# Fitting a minibinder to a cold shock domain

How do you grip a surface made mostly of loops, where greasy side chains sit among lysines and exposed backbone? A binder must cover the hydrophobic parts without stranding polar groups away from water. That is the problem posed by this site on a cold shock domain-containing protein from Paenibacillus.

Target: MKTKGMVKWFSVKKGYGFVIGEDGQDAFVHWSNIKMDGFKALNDGVSVEYRLEPSDKGMIAKDITLVEEA

Starting 83-residue minibinder: SEAELEAEEKAAKDILKVIYGGLGEKDKRKIRKNPEEYSEFALSSVKEWLKRKGISVDDMSDKEYERMARFVYEKVKEKLAQQ

A model of the two together, with the target as the first chain:
Amino acid sequence: MKTKGMVKWFSVKKGYGFVIGEDGQDAFVHWSNIKMDGFKALNDGVSVEYRLEPSDKGMIAKDITLVEEA
Amino acid sequence: SEAELEAEEKAAKDILKVIYGGLGEKDKRKIRKNPEEYSEFALSSVKEWLKRKGISVDDMSDKEYERMARFVYEKVKEKLAQQ
Repeated sequence: MKTKGMVKWFSVKKGYGFVIGEDGQDAFVHWSNIKMDGFKALNDGVSVEYRLEPSDKGMIAKDITLVEEA
Repeated sequence: SEAELEAEEKAAKDILKVIYGGLGEKDKRKIRKNPEEYSEFALSSVKEWLKRKGISVDDMSDKEYERMARFVYEKVKEKLAQQ
């Protein structure tokens, strides 16, 4: 089940960040869950799609892909 | 700026020489066979290089850190693809 959202922030130094879905739900992003070619990093405000997965720390974004200019 | 980009590129080359070059062949083969390891290596090697230089990671902006890690990533990828 894919969720659409936007990158709140992502830190290359930390290797993680957060996205916020269109429904207002925050989700945790670990760099290893980013599906992109090349260096895995996200810029603030970029549109993404991902699968939400619950965890002890809240929601985790899995299978994150960029939704470029679509 | 162009001067910042040149400094970051020089730092990335230094990282390759000192950190990647200091790896054993087993570790180099692991990275070579597993392209997703390039991102992990780039991130960890920038941190290691800053530590060796006595530079606080907190004094480096997130964007400056990201550019340096991208340079390391690209140079490692380039080196392994050409070997």

Initially, the binder's helix 3 meets target W31, F39 and K40, the following loop meets target K13, and helix 4 covers target V12, K13, G38 and F39. Each mutant is made from, and compared with, the best design so far, called the template. All structures and outcomes here are computed, not measured.

## D62E/Y65R

D62E/Y65R is predicted to perform worse than the template. On helix 4, D62 forms a salt bridge with target K13, while Y65 lies against target V12 and K13. The mutant cannot be placed reliably, but trading that ring for a positive charge beside a lysine is a plausible cause.

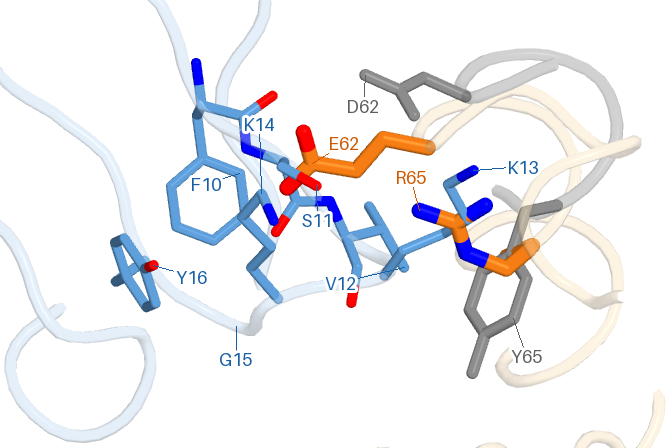
D62E/Y65R overlaid on the template's pose, with old side chains gray, new ones orange, and target residues, including S11, V12 and K13, blue. Dashes in these pictures mark polar contacts in a single prediction; the discussion ignores those that don't recur across predictions.

## S39N/D62E

The binder with S39N/D62E is expected to bind more avidly than the template. On helix 3, S39 touches only target W31; asparagine also reaches target F39 and K40, hydrogen bonding to the latter's backbone. E62, one carbon longer than aspartate, exchanges the salt bridge for hydrogen bonds to target S11 and the V12 backbone. Either change could explain the gain, and both carry forward.

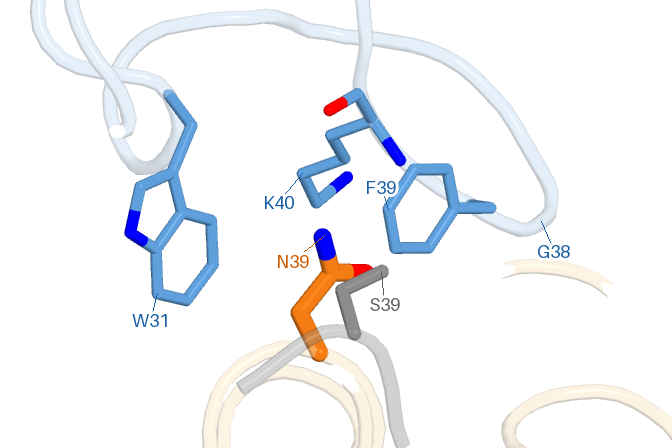
S39N beside target W31, G38, F39 and K40.

## L43F/S61Y

For L43F/S61Y, the predicted call is no real difference. On helix 3, phenylalanine keeps leucine's contacts with target W31 and F39 and adds V12. Binder N39 loses touch with target F39 but bonds to the target's G38 backbone, so the changes may cancel. In the loop, S61 grazes target K13 and tyrosine makes no lasting contact. The template stays.

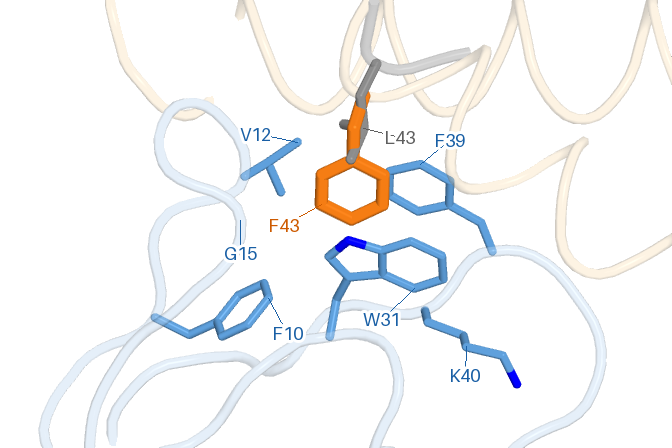
L43F among target V12, W31 and F39.

## S61R/E66K

The modelled affinity of S61R/E66K seems lower than the template's. On helix 4, K66 still touches target V12 and adds a hydrogen bond to target N43, but R61 finds no steady partner and binder V57 stops packing against target K13. Extra positive charge may be unwelcome near that lysine.

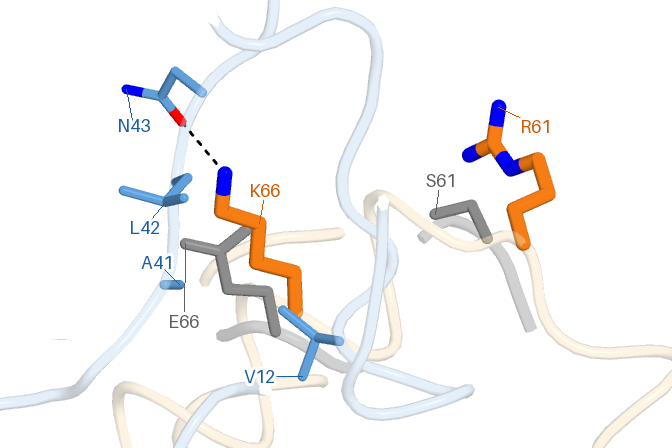
S61R/E66K with target V12, A41, L42 and N43.

## R70E/Y73F

With R70E/Y73F, the binder is predicted to hold on far less tightly. Both original helix 4 residues rest against target F39, and Y73 also covers target G38. No dependable pose emerges. The charge reversal could be responsible, as could losing the tyrosine hydroxyl, which bonds to the target's G38 backbone in the starting design.

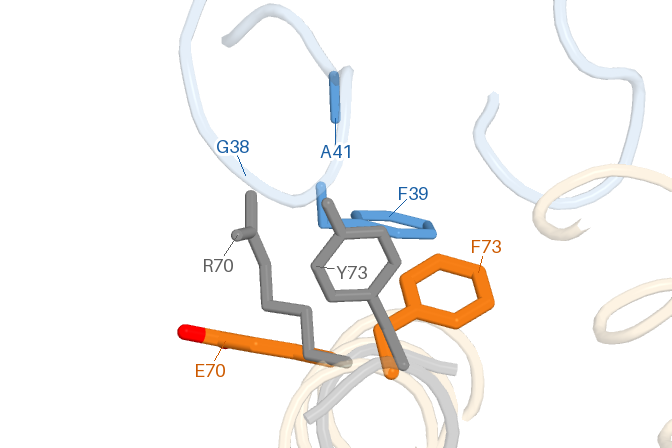
R70E/Y73F overlaid on the template's pose near target G38 and F39.

## E8A/K75F

My read on the prediction for E8A/K75F: probably a gain in affinity. Neither position, on helices 1 and 4 respectively, steadily touches the target before or after, so contacts do not explain it. Alanine's preference for helices might help the fold. Both mutations join the template.

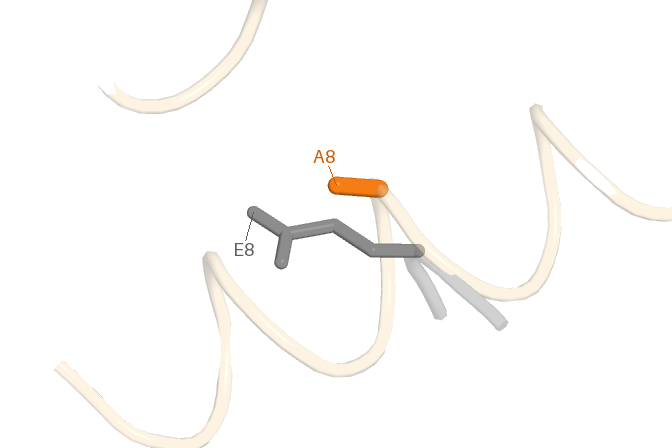
E8A, with no target residue close enough to draw.

## E9K/G24S/K47D

E9K/G24S/K47D performs better than the template in the computation. Binder positions 9 (helix 1) and 24 (a loop) stay off the target, while position 47 (helix 3) loses a glancing contact with target K13. Swapping positive for negative near that lysine may help, though no mutation is tested alone. All three are kept.

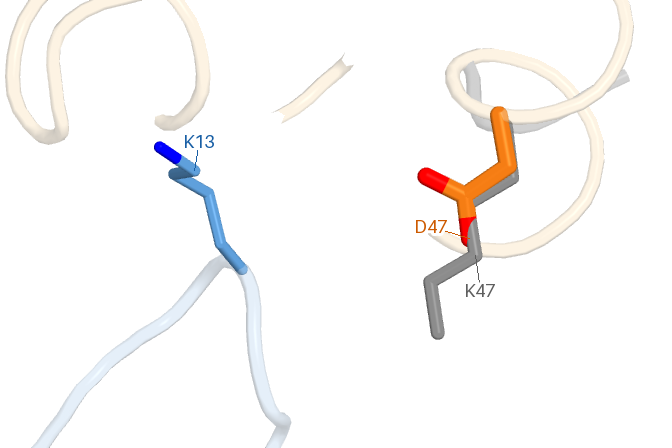
K47D near target K13.

## L43F/E66H

The binder with L43F/E66H is expected to bind less avidly. F43 again adds target V12, and H66 reaches target F39 as well as V12, but binder N39 again loses target F39. Since L43F is tolerated alongside S61Y, suspicion falls on replacing the glutamate.

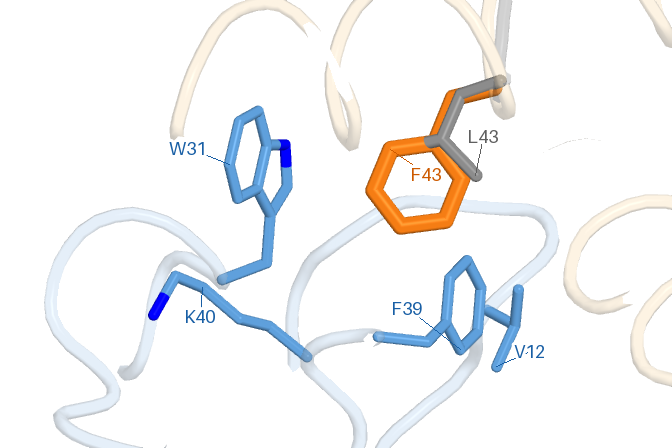
L43F beside target V12, W31, F39 and K40.

## N39Y/Y73H

For N39Y/Y73H, the computed call is worse. Y39 keeps asparagine's contacts, but H73 lacks the hydrogen bond that this template's Y73 makes to the target's G38 backbone. Binder L43 also loses target W31, and E62 its bond to the target's V12 backbone, suggesting that the pair disturbs how both helices sit.

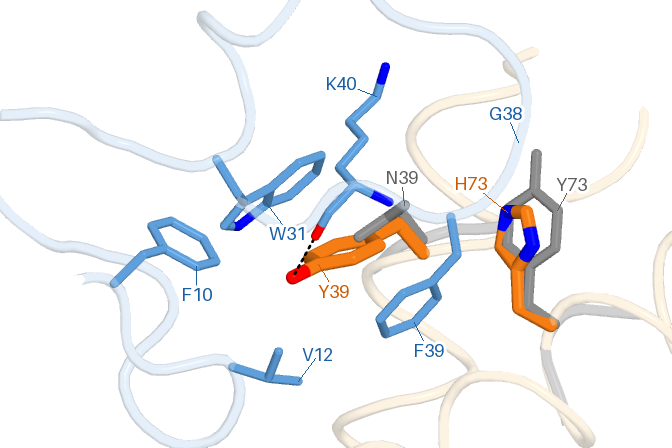
N39Y/Y73H with target W31, G38, F39 and K40.

## L43T/E66L/A69E

The predicted affinity of L43T/E66L/A69E seems far lower, and its pose is uncertain. In the template, L43 and helix 4's A69 both touch target F39, while E66 meets target V12. A shorter, polar threonine and a charged glutamate probably make poor neighbours for that aromatic ring.

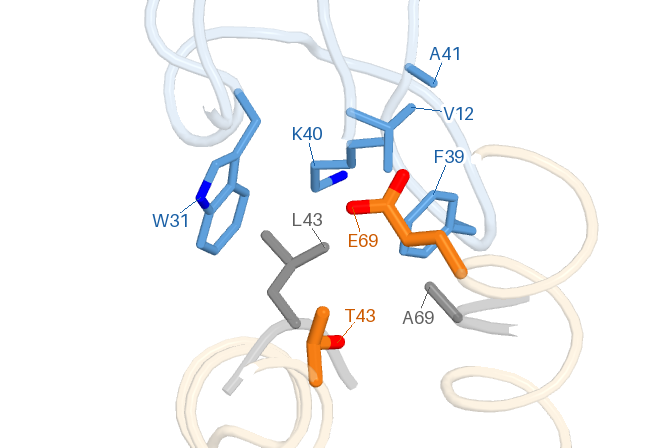
L43T and A69E overlaid on the template's pose near target V12, W31 and F39.

## E40P/A69G

With E40P/A69G, the modelled binder appears to bind much less tightly and has no reliable placement. E40 normally leans on target W31, and A69 on target F39. Proline and glycine both tend to destabilize helices, so the damage may reach beyond those contacts.

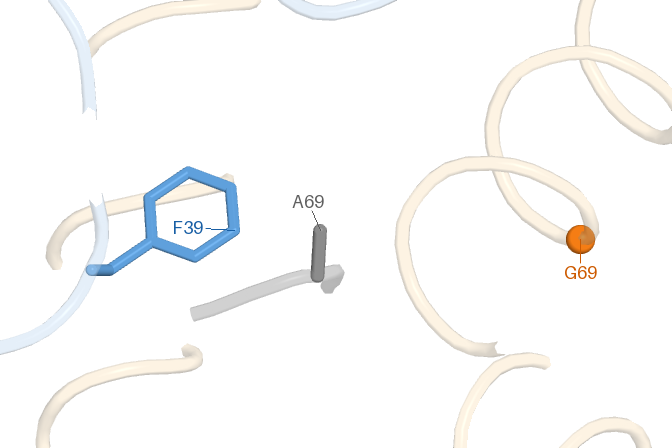
A69G overlaid on the template's pose beside target F39.

## E36T/Y65K

My read on E36T/Y65K: probably a large loss in predicted affinity. On helix 3, E36 only brushes target W31 and S32, whereas Y65 covers target V12 and K13. With no trustworthy pose, the likelier culprit is again a positive charge replacing that ring.

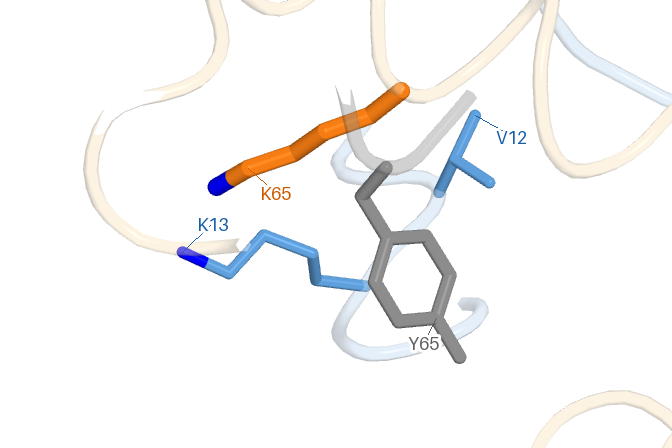
Y65K overlaid on the template's pose beside target V12 and K13.

## N39L/D58K

N39L/D58K is predicted to perform far worse than the template, and its pose is unresolved. Leucine's side chain cannot reproduce N39's hydrogen bond to the target's K40 backbone. In the loop, D58 grazes target K13, which a lysine might repel.

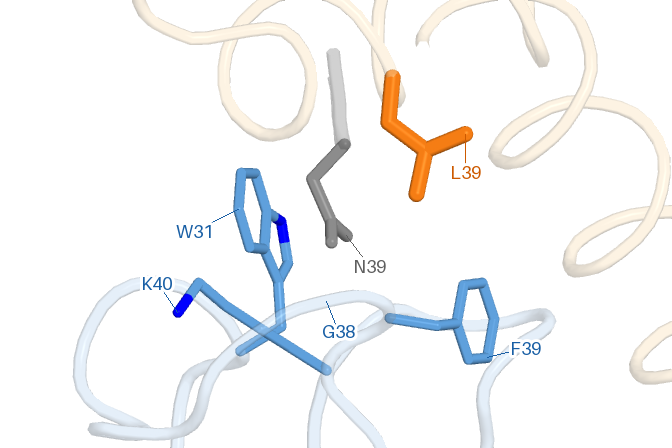
N39L near target W31, F39 and K40.

## N39L/E40N

The binder with N39L/E40N is expected to bind far less avidly. L39 still touches target W31, F39 and K40, and N40 still meets target W31, but the bond to the target's K40 backbone disappears. Binder L43 loses both aromatic partners, and E62 its bond to target V12. Asparagine 39 may help position the wider interface, though E40N could contribute to the loss.

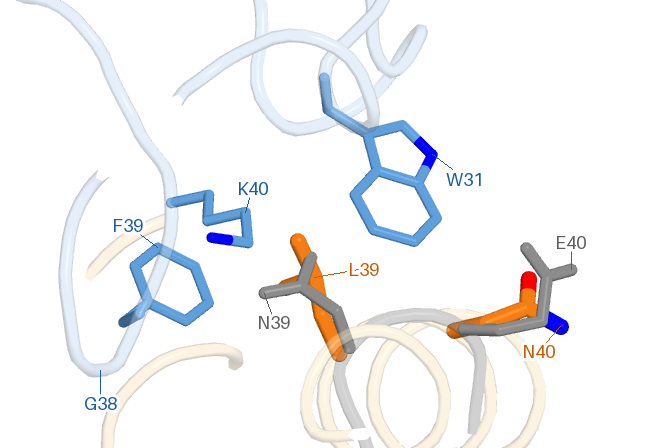
N39L/E40N with target W31, G38, F39 and K40.

## D58Q/E66Y

For D58Q/E66Y, the predicted call is worse. Q58 skims target K13 as aspartate does, Y66 extends from target V12 to F39 and A41, and binder A42 gains target F39. Removing two negative charges may cost more than the extra packing returns.

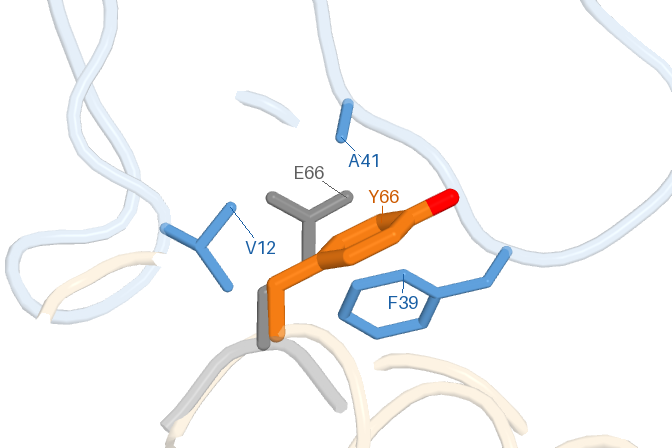
E66Y beside target V12, F39 and A41.

## E40P/V57H/R70K

The computed affinity of E40P/V57H/R70K seems far lower, with no convincing pose. In the template, E40 touches target W31, V57 packs against and backbone-bonds to target K13, and R70 touches target F39. Proline in helix 3 is again suspect, but three contact regions change together.

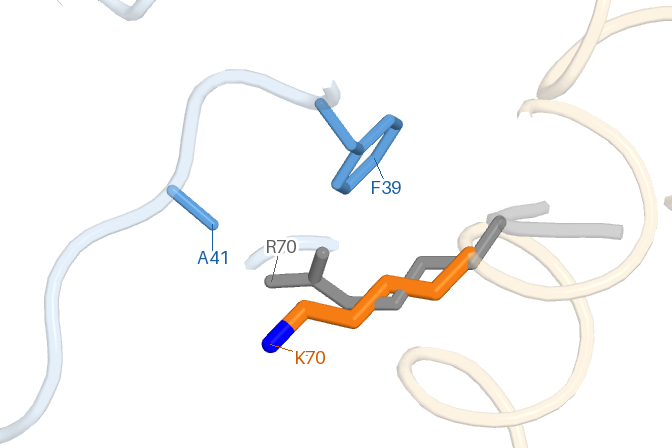
R70K near target F39 and A41.

## N39A/Y65G

With N39A/Y65G, the binder is predicted to bind far less tightly and cannot be positioned with confidence. Alanine removes the amide that bonds to target K40, and glycine removes the ring covering target V12 and K13, probably loosening both helices' hold.

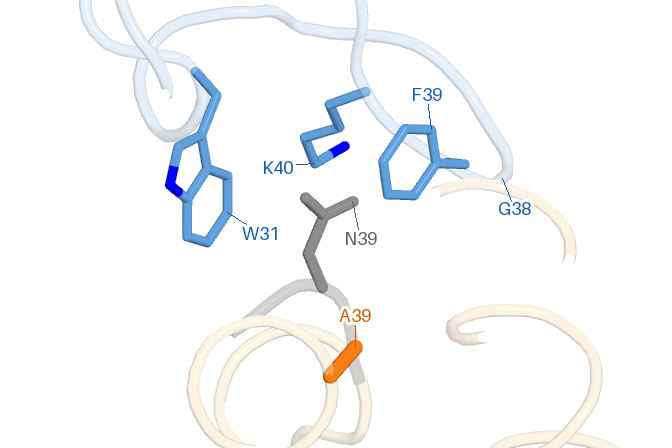
N39A overlaid on the template's pose near target W31, F39 and K40.

## Y38R/M60F

My read on Y38R/M60F: probably a large gain in predicted affinity. Position 38 on helix 3 has no steady target contact either way, and F60 keeps methionine's backbone bond from the loop to target K13. The additions lie elsewhere: binder A42 meets target F39, D58's backbone bonds to target K13, and E62 bonds to that lysine's backbone. The pair may settle the binder into a better-fitting shape, and both carry forward.

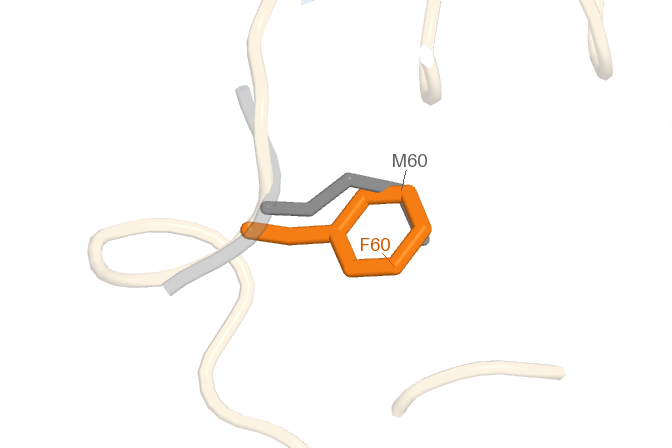
M60F, with no target residue close enough to draw.

## E62D/E66D

E62D/E66D is predicted to perform far worse than the template, despite unchanged charge. D66 still touches target V12, but D62 exchanges its hydrogen bonds to target S11, V12 and K13 for the original salt bridge. Binder D58 also loses its backbone bond to target K13. Reach at position 62 probably matters, although both side chains shorten together.

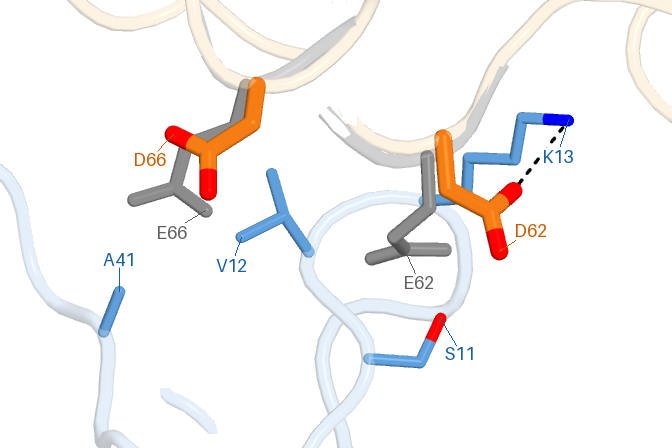
E62D/E66D with target S11, V12, K13 and A41.

## The resulting design

The best design is the Y38R/M60F mutant, carrying E8A/E9K/G24S/Y38R/S39N/K47D/M60F/D62E/K75F in all. It has a confidently modelled interface and is predicted to bind far better than the start.

Final sequence: SEAELEAAKKAAKDILKVIYGGLSEKDKRKIRKNPEERNEFALSSVDEWLKRKGISVDDFSEKEYERMARFVYEFVKEKLAQQ

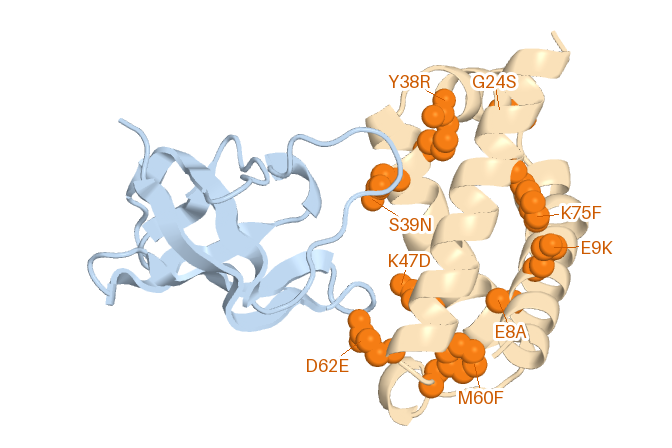
The final complex, with the target pale blue, the binder pale orange, and side chains that differ from the start as orange spheres.

## What this target wants

The predictions favor packing around target W31 and F39, supplied by hydrophobic L43, small A42 and A69, aromatic Y73, and the long side chains of E40 and R70. They also favor tyrosine at binder position 65, over target V12 and K13.

Around that packing, they favor hydrogen bonds: asparagine at 39 for the target's K40 backbone, glutamate at 62 for target S11 and the adjoining backbone, and the binder's loop backbone at 57, 58 and 60 for target K13. Positions with no target contact are worth exploring too.

Because mutations come in groups, individual preferences remain inferences. Still, the predictions argue against proline or glycine in the contact helices, added positive charge near target K13, leucine at 39, a shorter acid at 62, and giving up glutamate at 66 merely to add packing.